Client: My starting design is a nanobody against NADH-quinone reductase from Colwelliaceae, possibly just one domain of it. How does it sit?

The target: MDLTIKSFEGNIYLITENGAIVTGKDNNPLRFDSISEIKEYYRGNMPDRVSLEQHTPYDEMCGLQSSTEPLTLRLQW

The nanobody: EVQLVESGGGVVQPGGSLRLSCAASGSISSNNTMAWYRQAPGKQRELVALIDSDGASMSADSVKGRFTISRVNAKDTVYLQMNSLRPEDTALYYCYMSQTLGGRGLAYWGQGTLVTVSS

Here is the predicted structure of the unmutated complex.
């Protein structure tokens, strides 16, 4: 399973599994406050690949159409 | 409020090593994330590595195996050990911290420390 972590400013993380957003009981995206919480969520169920996408409040310094290629990171458990 | 002060930048030969430090001071939550970003001339700022207060870390594939992020919570200080440096690692390196205080998400940036890797 391919895990993508979507990182937002202010210690906000959302996750997708194979491109599908992971939601809670209320169908809202599960929010995590740290990488440690995400690691605990997958205890004993390690993903095959982990990627991180940085979601800044904008590339507000320039109006460039930037590539949003995800930064691919390997978790150290 | 939080102030971040970076140090440890400099000029180094390819294959060399540097250790960056960033000390945080001010109103710091026990649950925070510290990170290093870098920005090379003409390029977008990119995440290099991050570490949370429990020690879980991630790093960019481009630096995996060469850079190690660590922290000492008692000093509110994050480090970046950079080994096997390459010219493409030349950039302004920024310390970053995010935390939640009083239910508000907050983010802080340092002024940056310059790393130059030249042959």
């Amino acid at each position: 399973m391919d895990l993508t972590i979507k990182s937002f400013e202010g210690n906000i993380y959302l996750i997708t599994e194979n491109g599908a957003i992971v939601t809670g009981k209320d169908n809202n995206p599960l929010r995590f406050d740290s990488i440690s919480e995400i690691k605990e969520y997958y205890r004993g169920n390690m993903p095959d690949r982990v990627s991180l996408e940085q979601h800044t409040p904008y590339d507000e310094m320039c109006g460039l159409q930037s590539s949003t290629e995800p930064l691919t990171l390997r978790l150290q458990w | 409020e939080v102030q971040l002060v970076e140090s440890g930048g400099g000029v180094v030969q390819p294959g060399g090593s540097l250790r960056l430090s960033c000390a945080a001071s001010g109103s710091i939550s026990s649950n925070n994330t510290m990170a290093w970003y870098r920005q090379a001339p003409g390029k977008q700022r990119e995440l290099v590595a991050l570490i949370d207060s429990d020690g879980a870390s991630m790093s960019a594939d481009s630096v995996k195996g060469r850079f190690t992020i660590s922290r000492v919570n008692a000093k509110d200080t994050v480090y970046l050990q950079m080994n096997s440096l390459r010219p493409e690692d030349t950039a302004l390196y920024y310390c970053y911290m995010s935390q939640t205080l009083g239910g508000r998400g907050l983010a802080y940036w340092g002024q940056g420390t310059l790393v130059t890797v030249s042959s």

Consultant: The model cannot place it on the target with confidence. Every structure and binding effect here comes from prediction rather than laboratory testing. Numbering is sequential along each chain, not by an antibody scheme, and each round modifies the incumbent, the best design so far.

Client: Does Asp52Phe + Met58Thr improve recognition of the target?

Consultant: No, predicted recognition worsens. These CDR2 swaps replace a charge with an aromatic ring and a flexible hydrophobe with a small polar residue. Neither version docks convincingly, so contacts cannot explain the decline.

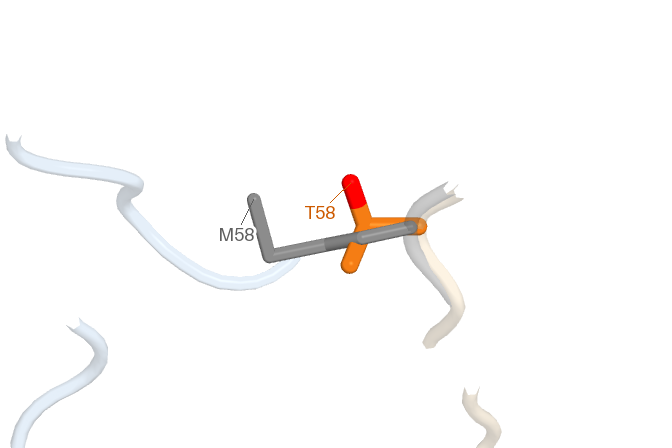
Met58Thr, with the old binder laid onto the new pose and no target residue near enough to draw; close-ups show old side chains in gray, new ones in orange and target residues in blue. Only one of the repeated predictions is pictured each time, with dashes for its possible hydrogen bonds; the text follows the consensus of the predictions, so the two can differ.

Client: Is binding preserved with Ser57Thr + Gly105Asn?

Consultant: Preserved and improved, the model predicts, and a defined pose appears. In CDR2, Thr57 hydrogen-bonds through its backbone to target Lys39. In CDR3, Asn105 rests against target Gly10 and Ile12 and hydrogen-bonds to target Arg31. An amide offers polar contacts that glycine lacks, though either swap could be responsible. This becomes the incumbent.

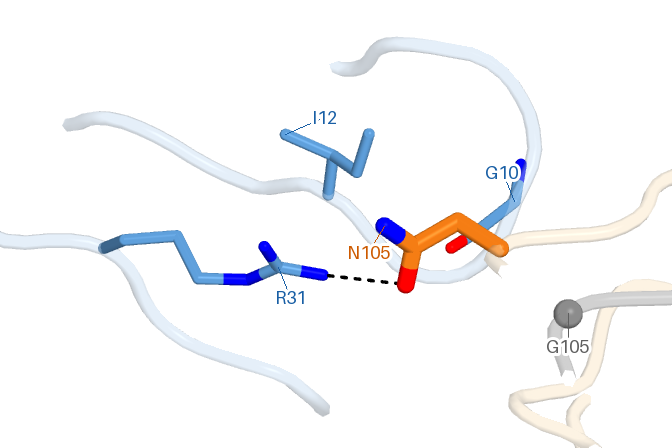
Gly105Asn beside target Gly10, Ile12 and Arg31.

Client: Would Tyr96Asp + Asn105Thr outcompete the incumbent?

Consultant: No, it is expected to lose badly, and its placement becomes uncertain. Tyr96 in CDR3 was hydrogen-bonding to the backbone of target Gly10, and Asn105 to target Arg31. Both replacements are shorter and may fall short of those partners.

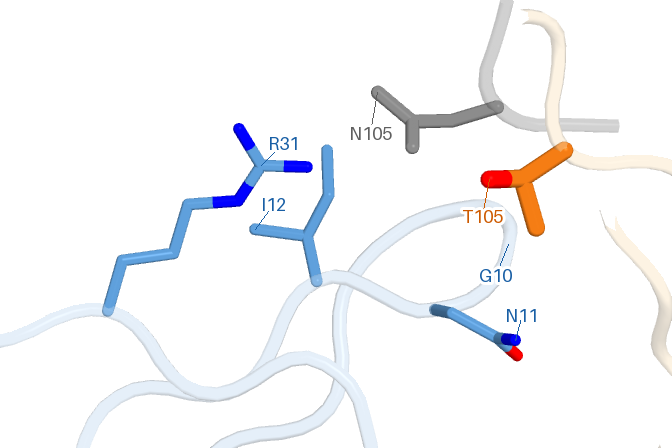
Asn105Thr near target Gly10, Asn11, Ile12 and Arg31.

Client: Which binds more tightly, Ser59Leu + Ala107Met or the incumbent?

Consultant: The incumbent, by prediction, and the variant has no dependable pose. Ser59 in CDR2 was pairing backbone to backbone with target Gln76, while Ala107 in CDR3 lay against target Glu9. Methionine might crowd that loop, but the swaps cannot be judged separately.

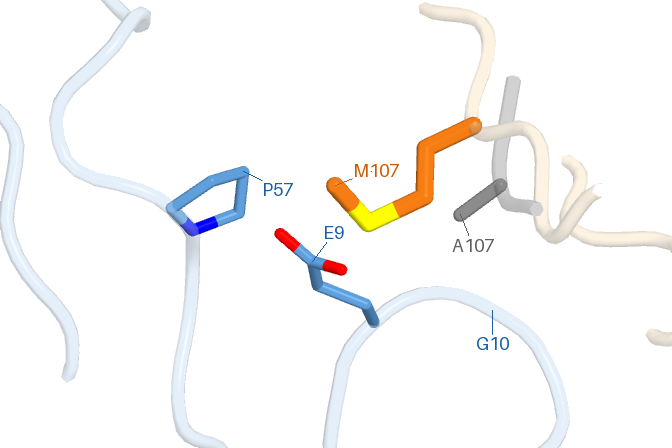
Ala107Met near target Glu9, Gly10 and Pro57.

Client: If we make Asp54Glu + Ser59Phe, do we lose affinity?

Consultant: No, predicted affinity is about the same. In CDR2, the longer Glu54 settles against target Ser36, which Asp54 only grazed. Phe59 gives up the backbone pairing and merely brushes target Arg74, Leu75 and Gln76. Binder Leu47 picks up target Leu73, while Thr57 loses its bond to target Lys39. Gains and losses may cancel, and the incumbent stays.

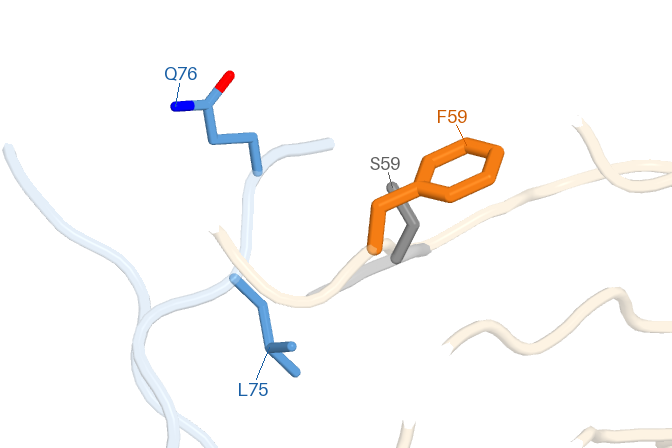
Ser59Phe beside target Leu75 and Gln76.

Client: Up, down or flat: binding after Asp52Thr + Ala56Gln?

Consultant: Sharply down in the prediction, with no reliable placement. Asp52 was hydrogen-bonding to both the backbone and side chain of Ser36, in a target helix, and Ala56 in CDR2 sat against the same serine. A carboxylate is well suited to accepting such bonds. Threonine may be a poor substitute, or glutamine may be too long next door.

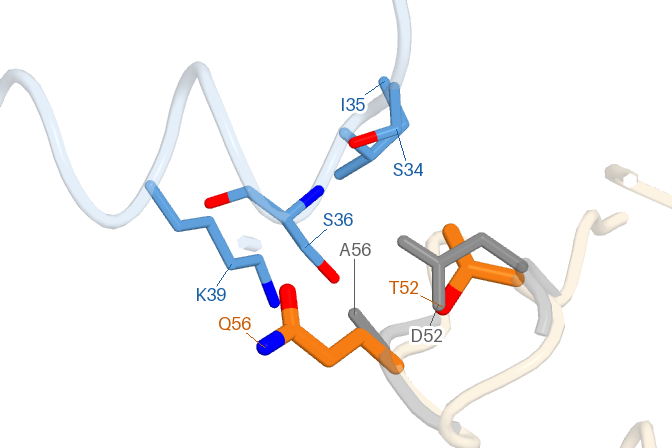
Asp52Thr + Ala56Gln laid onto the earlier pose, with target Ser34, Ile35, Ser36 and Lys39.

Client: Does Asn31Ala + Leu50Val give better recognition?

Consultant: No, modelled recognition is far worse, and the pose becomes doubtful. Asn31 in CDR1 had only a glancing contact with target Asn11, while Leu50 in CDR2 leaned on target Ile35. Valine is still hydrophobic but may not reach as well. The lost amide could also matter.

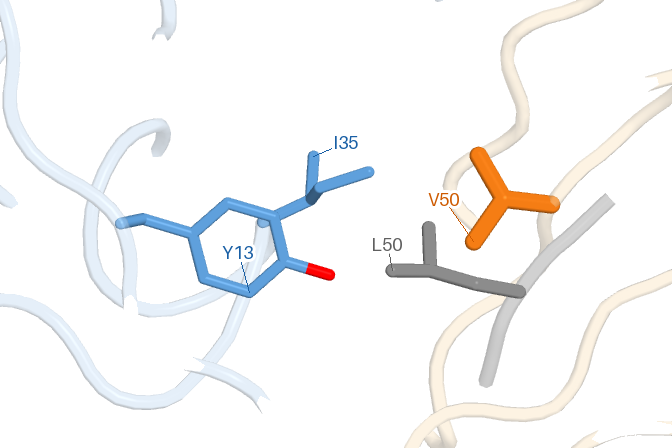
Leu50Val near target Tyr13 and Ile35.

Client: Does binding survive Thr33Asn + Asn105Glu?

Consultant: It survives and improves, according to the model. In CDR1, Asn33 keeps threonine's hydrogen bond to target Asn11 and adds one to the backbone of target Asp33. Glu105 stays against target Ile12, bonds to the backbone of target Asn11, and forms a salt bridge with target Arg31, where asparagine made a neutral hydrogen bond.

Elsewhere, binder Asp52 gains contact with target Ser34, while binder Glu46, Met58 and Ser98 lose packing against target Leu73, Ile5 and Asn11, respectively. The richer polar network plausibly outweighs those losses, and both swaps carry forward.

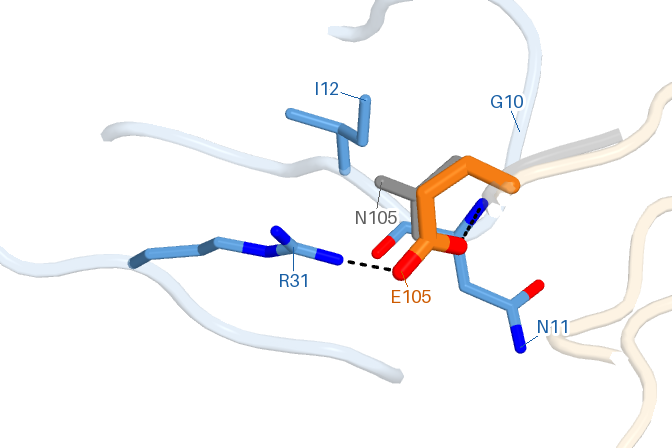
Asn105Glu with target Gly10, Asn11, Ile12 and Arg31.

Client: Would Asp52Phe + Glu105Asn beat this incumbent for the target?

Consultant: No, it is predicted to lose by a wide margin, without a settled pose. Phenylalanine cannot reproduce Asp52's hydrogen bonds to target Ser36, and asparagine cannot form the salt bridge to target Arg31. Since Asn105 supported a pose earlier, I suspect Phe52 more.

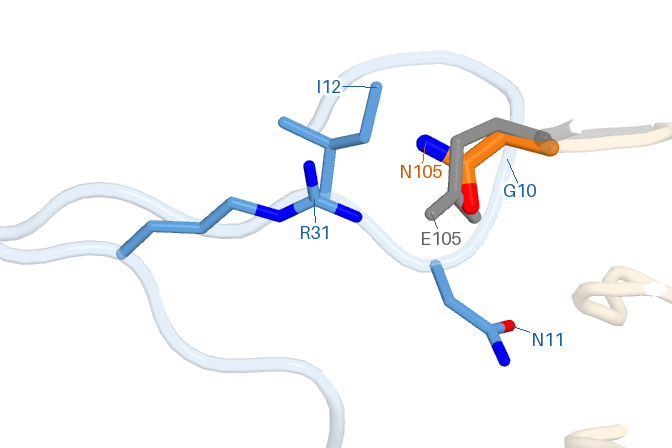
Glu105Asn laid onto the earlier pose, near target Gly10, Asn11, Ile12 and Arg31.

Client: Compare Gly55Glu + Ser98Phe with the incumbent: which holds on more tightly?

Consultant: The incumbent is predicted to, by far, and the variant cannot be placed reliably. Ser98 in CDR3 was nestled against target Gly10 and hydrogen-bonded to target Asn11. Phenylalanine removes the hydroxyl and adds considerable bulk. Gly55 had no consistent target contact, though its flexibility may help CDR2 turn.

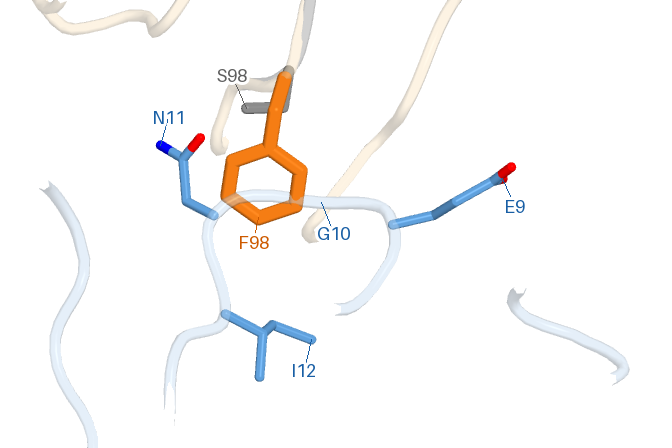
Ser98Phe laid onto the earlier pose, against target Glu9, Gly10, Asn11 and Ile12.

Client: Would Leu50Lys + Asp52Ser cost us affinity?

Consultant: Yes, computed affinity falls steeply, and no clear pose remains. Lysine brings a charge to where Leu50 met the hydrophobic target Ile35. Serine is shorter than Asp52 and uncharged, so it may not maintain the bonds to target Ser36. Either could loosen the hold on that helix.

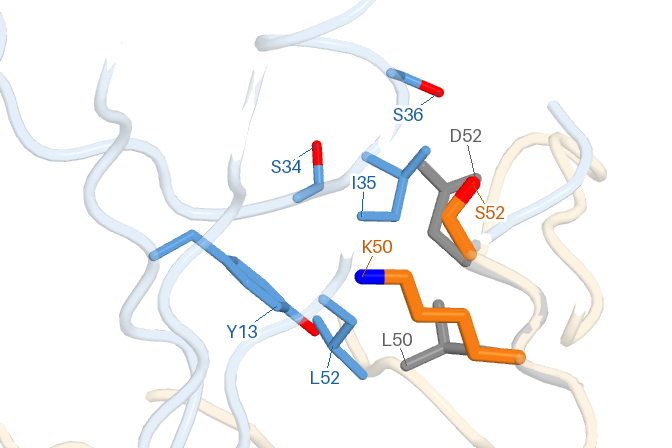
Leu50Lys + Asp52Ser laid onto the earlier pose, with target Tyr13, Ser34, Ile35, Ser36 and Leu52.

Client: With Ala56Thr + Met58Ile, is binding up, down or flat?

Consultant: Up, in the prediction. Ala56 lay against target Ile35 and Ser36, whereas Thr56 meets Ser36 and Lys39. Ile58 keeps methionine's contacts with target Ile35 and Leu75 and adds Trp77, so its branched shape may fill this hydrophobic patch better. Binder Asp54 also gains a hydrogen bond to target Ser36, while Thr57 loses its backbone bond to target Lys39. The pair shares the credit and becomes the incumbent.

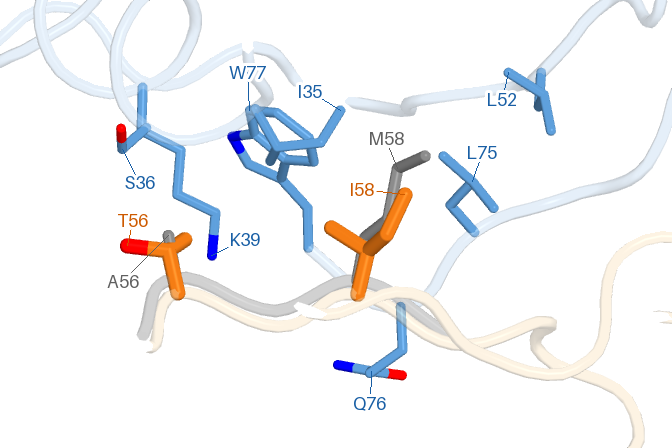
Ala56Thr + Met58Ile among target Ile35, Ser36, Lys39, Leu75 and Trp77.

Client: Is recognition improved by Asn33Leu + Ser98Arg?

Consultant: No, it is predicted to be much worse, with the docking unresolved. Binder Asn33 and Ser98 were both hydrogen-bonding to target Asn11, and Asn33 also reached the backbone of target Asp33. Leucine's side chain cannot make those bonds, and arginine may be too large for serine's place beside target Gly10.

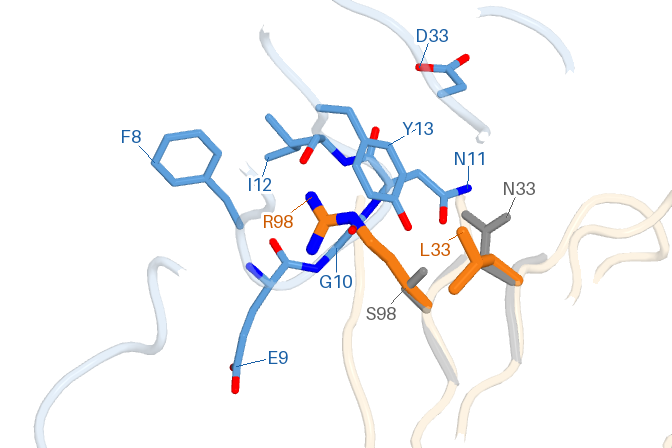
Asn33Leu + Ser98Arg laid onto the earlier pose, with target Glu9, Gly10, Asn11, Ile12 and Asp33.

Client: Does Ile58Leu + Glu105Gly preserve binding?

Consultant: No, predicted binding is greatly reduced, although a pose persists. Leu58 keeps target Ile35 and Leu75 but misses Trp77. Gly105 just skims target Gly10, giving up the target's Arg31 salt bridge, Ile12 packing and Asn11 backbone bond. Binder Asn31 loses its backbone bond to target Asn11 too.

Removing glutamate does relieve a like-charge approach to target Asp33, and binder Glu46, Thr57 and Ser98 regain earlier contacts, but that apparently cannot compensate. Position 105 loses more contacts, though neither swap is isolated.

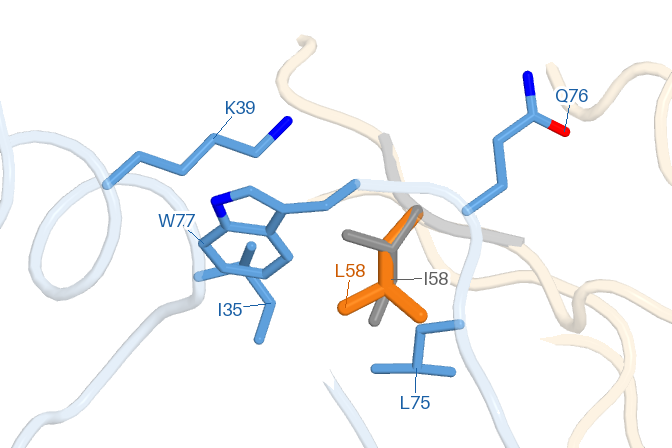
Ile58Leu near target Ile35, Leu75 and Trp77.

Client: Could Leu50Ala + Ser98Leu outcompete the incumbent?

Consultant: No, it is expected to trail far behind, and its position is uncertain. Alanine probably leaves a gap where Leu50 covered target Ile35. Leucine at 98 puts a bigger, nonpolar group where serine bonded to target Asn11.

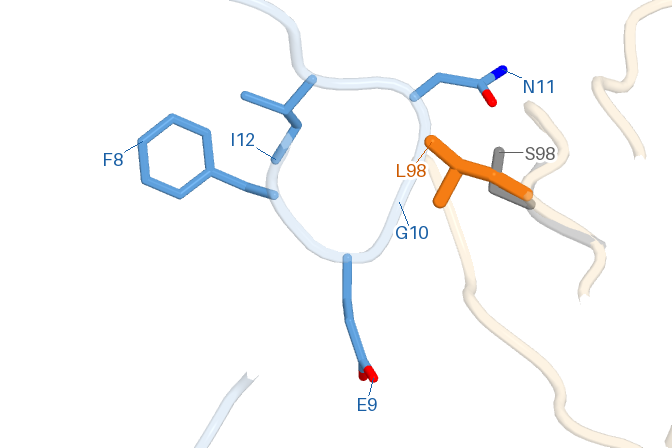
Ser98Leu laid onto the earlier pose, near target Phe8, Glu9, Gly10, Asn11 and Ile12.

Client: Between Leu50Tyr + Asp52Ser and the incumbent, which is the tighter binder?

Consultant: The model strongly favors the incumbent and finds no convincing pose for the variant. Tyrosine may fit target Ile35 less well than leucine, and serine again removes the carboxylate facing target Ser36. Ser52 also featured in the earlier loss with Lys50, so it could account for both.

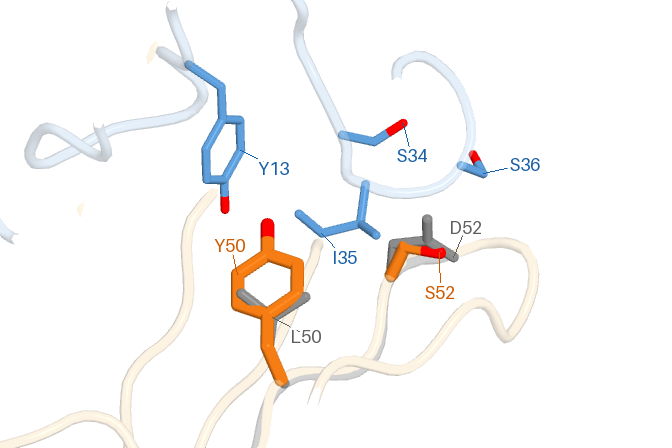
Leu50Tyr + Asp52Ser laid onto the earlier pose, with target Tyr13, Ser34, Ile35 and Ser36.

Client: Do we lose affinity with Asn31Ser + Ser98Ala?

Consultant: Yes, predicted affinity drops heavily, along with confidence in the pose. Alanine removes Ser98's hydroxyl bond to target Asn11 without adding bulk, suggesting that smallness alone is not enough there. However, binder Asn31 was bonding to the same residue through its backbone, and changing it could shift CDR1.

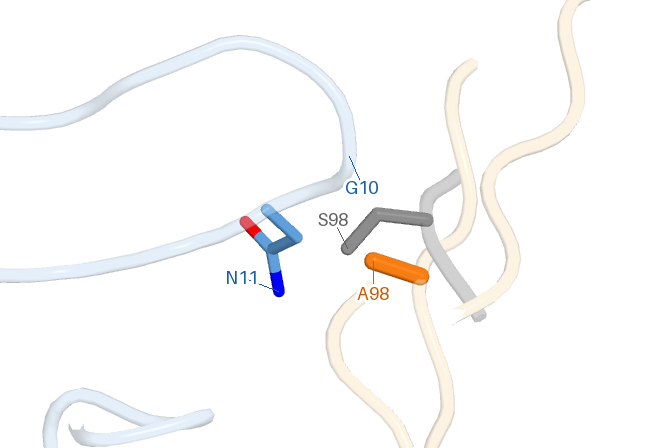
Ser98Ala beside target Gly10 and Asn11.

Client: Which design comes out best overall?

Consultant: The one carrying Thr33Asn + Ala56Thr + Ser57Thr + Met58Ile + Gly105Glu. It is predicted to bind far better than the start, with moderate confidence in the interface.

Its sequence: EVQLVESGGGVVQPGGSLRLSCAASGSISSNNNMAWYRQAPGKQRELVALIDSDGTTISADSVKGRFTISRVNAKDTVYLQMNSLRPEDTALYYCYMSQTLGGRELAYWGQGTLVTVSS

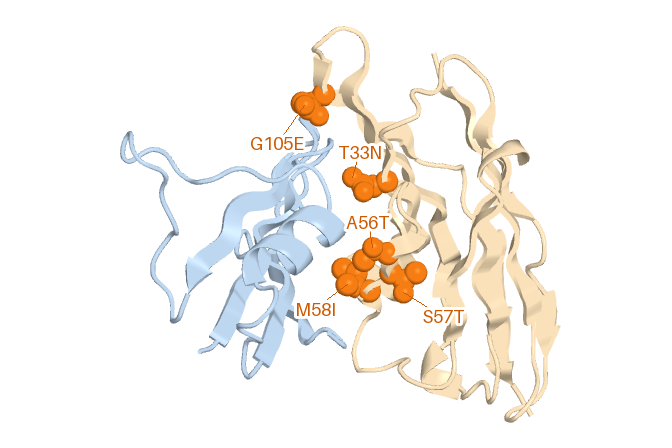
The whole final complex, with the target pale blue, the binder pale orange and side chains that differ from the start as orange spheres.

Client: So what does this target want from a binder?

Consultant: The predictions favor polar partners around the target loop from Glu9 to Asn11. Binder Asn31, Asn33, Ser98 and Thr100 converge on Asn11, Tyr96 bonds to Gly10's backbone, and Trp109 bonds to Glu9, with a small Ala107 alongside. At binder position 105, they favor glutamate, which pairs with target Arg31.

At the target helix, they favor binder Asp52 and Asp54 bonding to Ser36, with a compact Thr56 nearby. Medium-sized aliphatic side chains suit the neighboring hydrophobic patch: Leu50 on target Ile35, and Ile58 spanning target Ile35, Leu75 and Trp77. Binder Ser59 and the framework's Arg45, Leu47 and Asp61 add backbone bonds to target Gln76, Gln54 and Arg74.

Since the swaps came in pairs, the cautions are inferences. The predictions argue against replacing the binder's Asp52, Leu50 or Ser98, shortening Tyr96, making position 33 hydrophobic, or stripping the glutamate from position 105.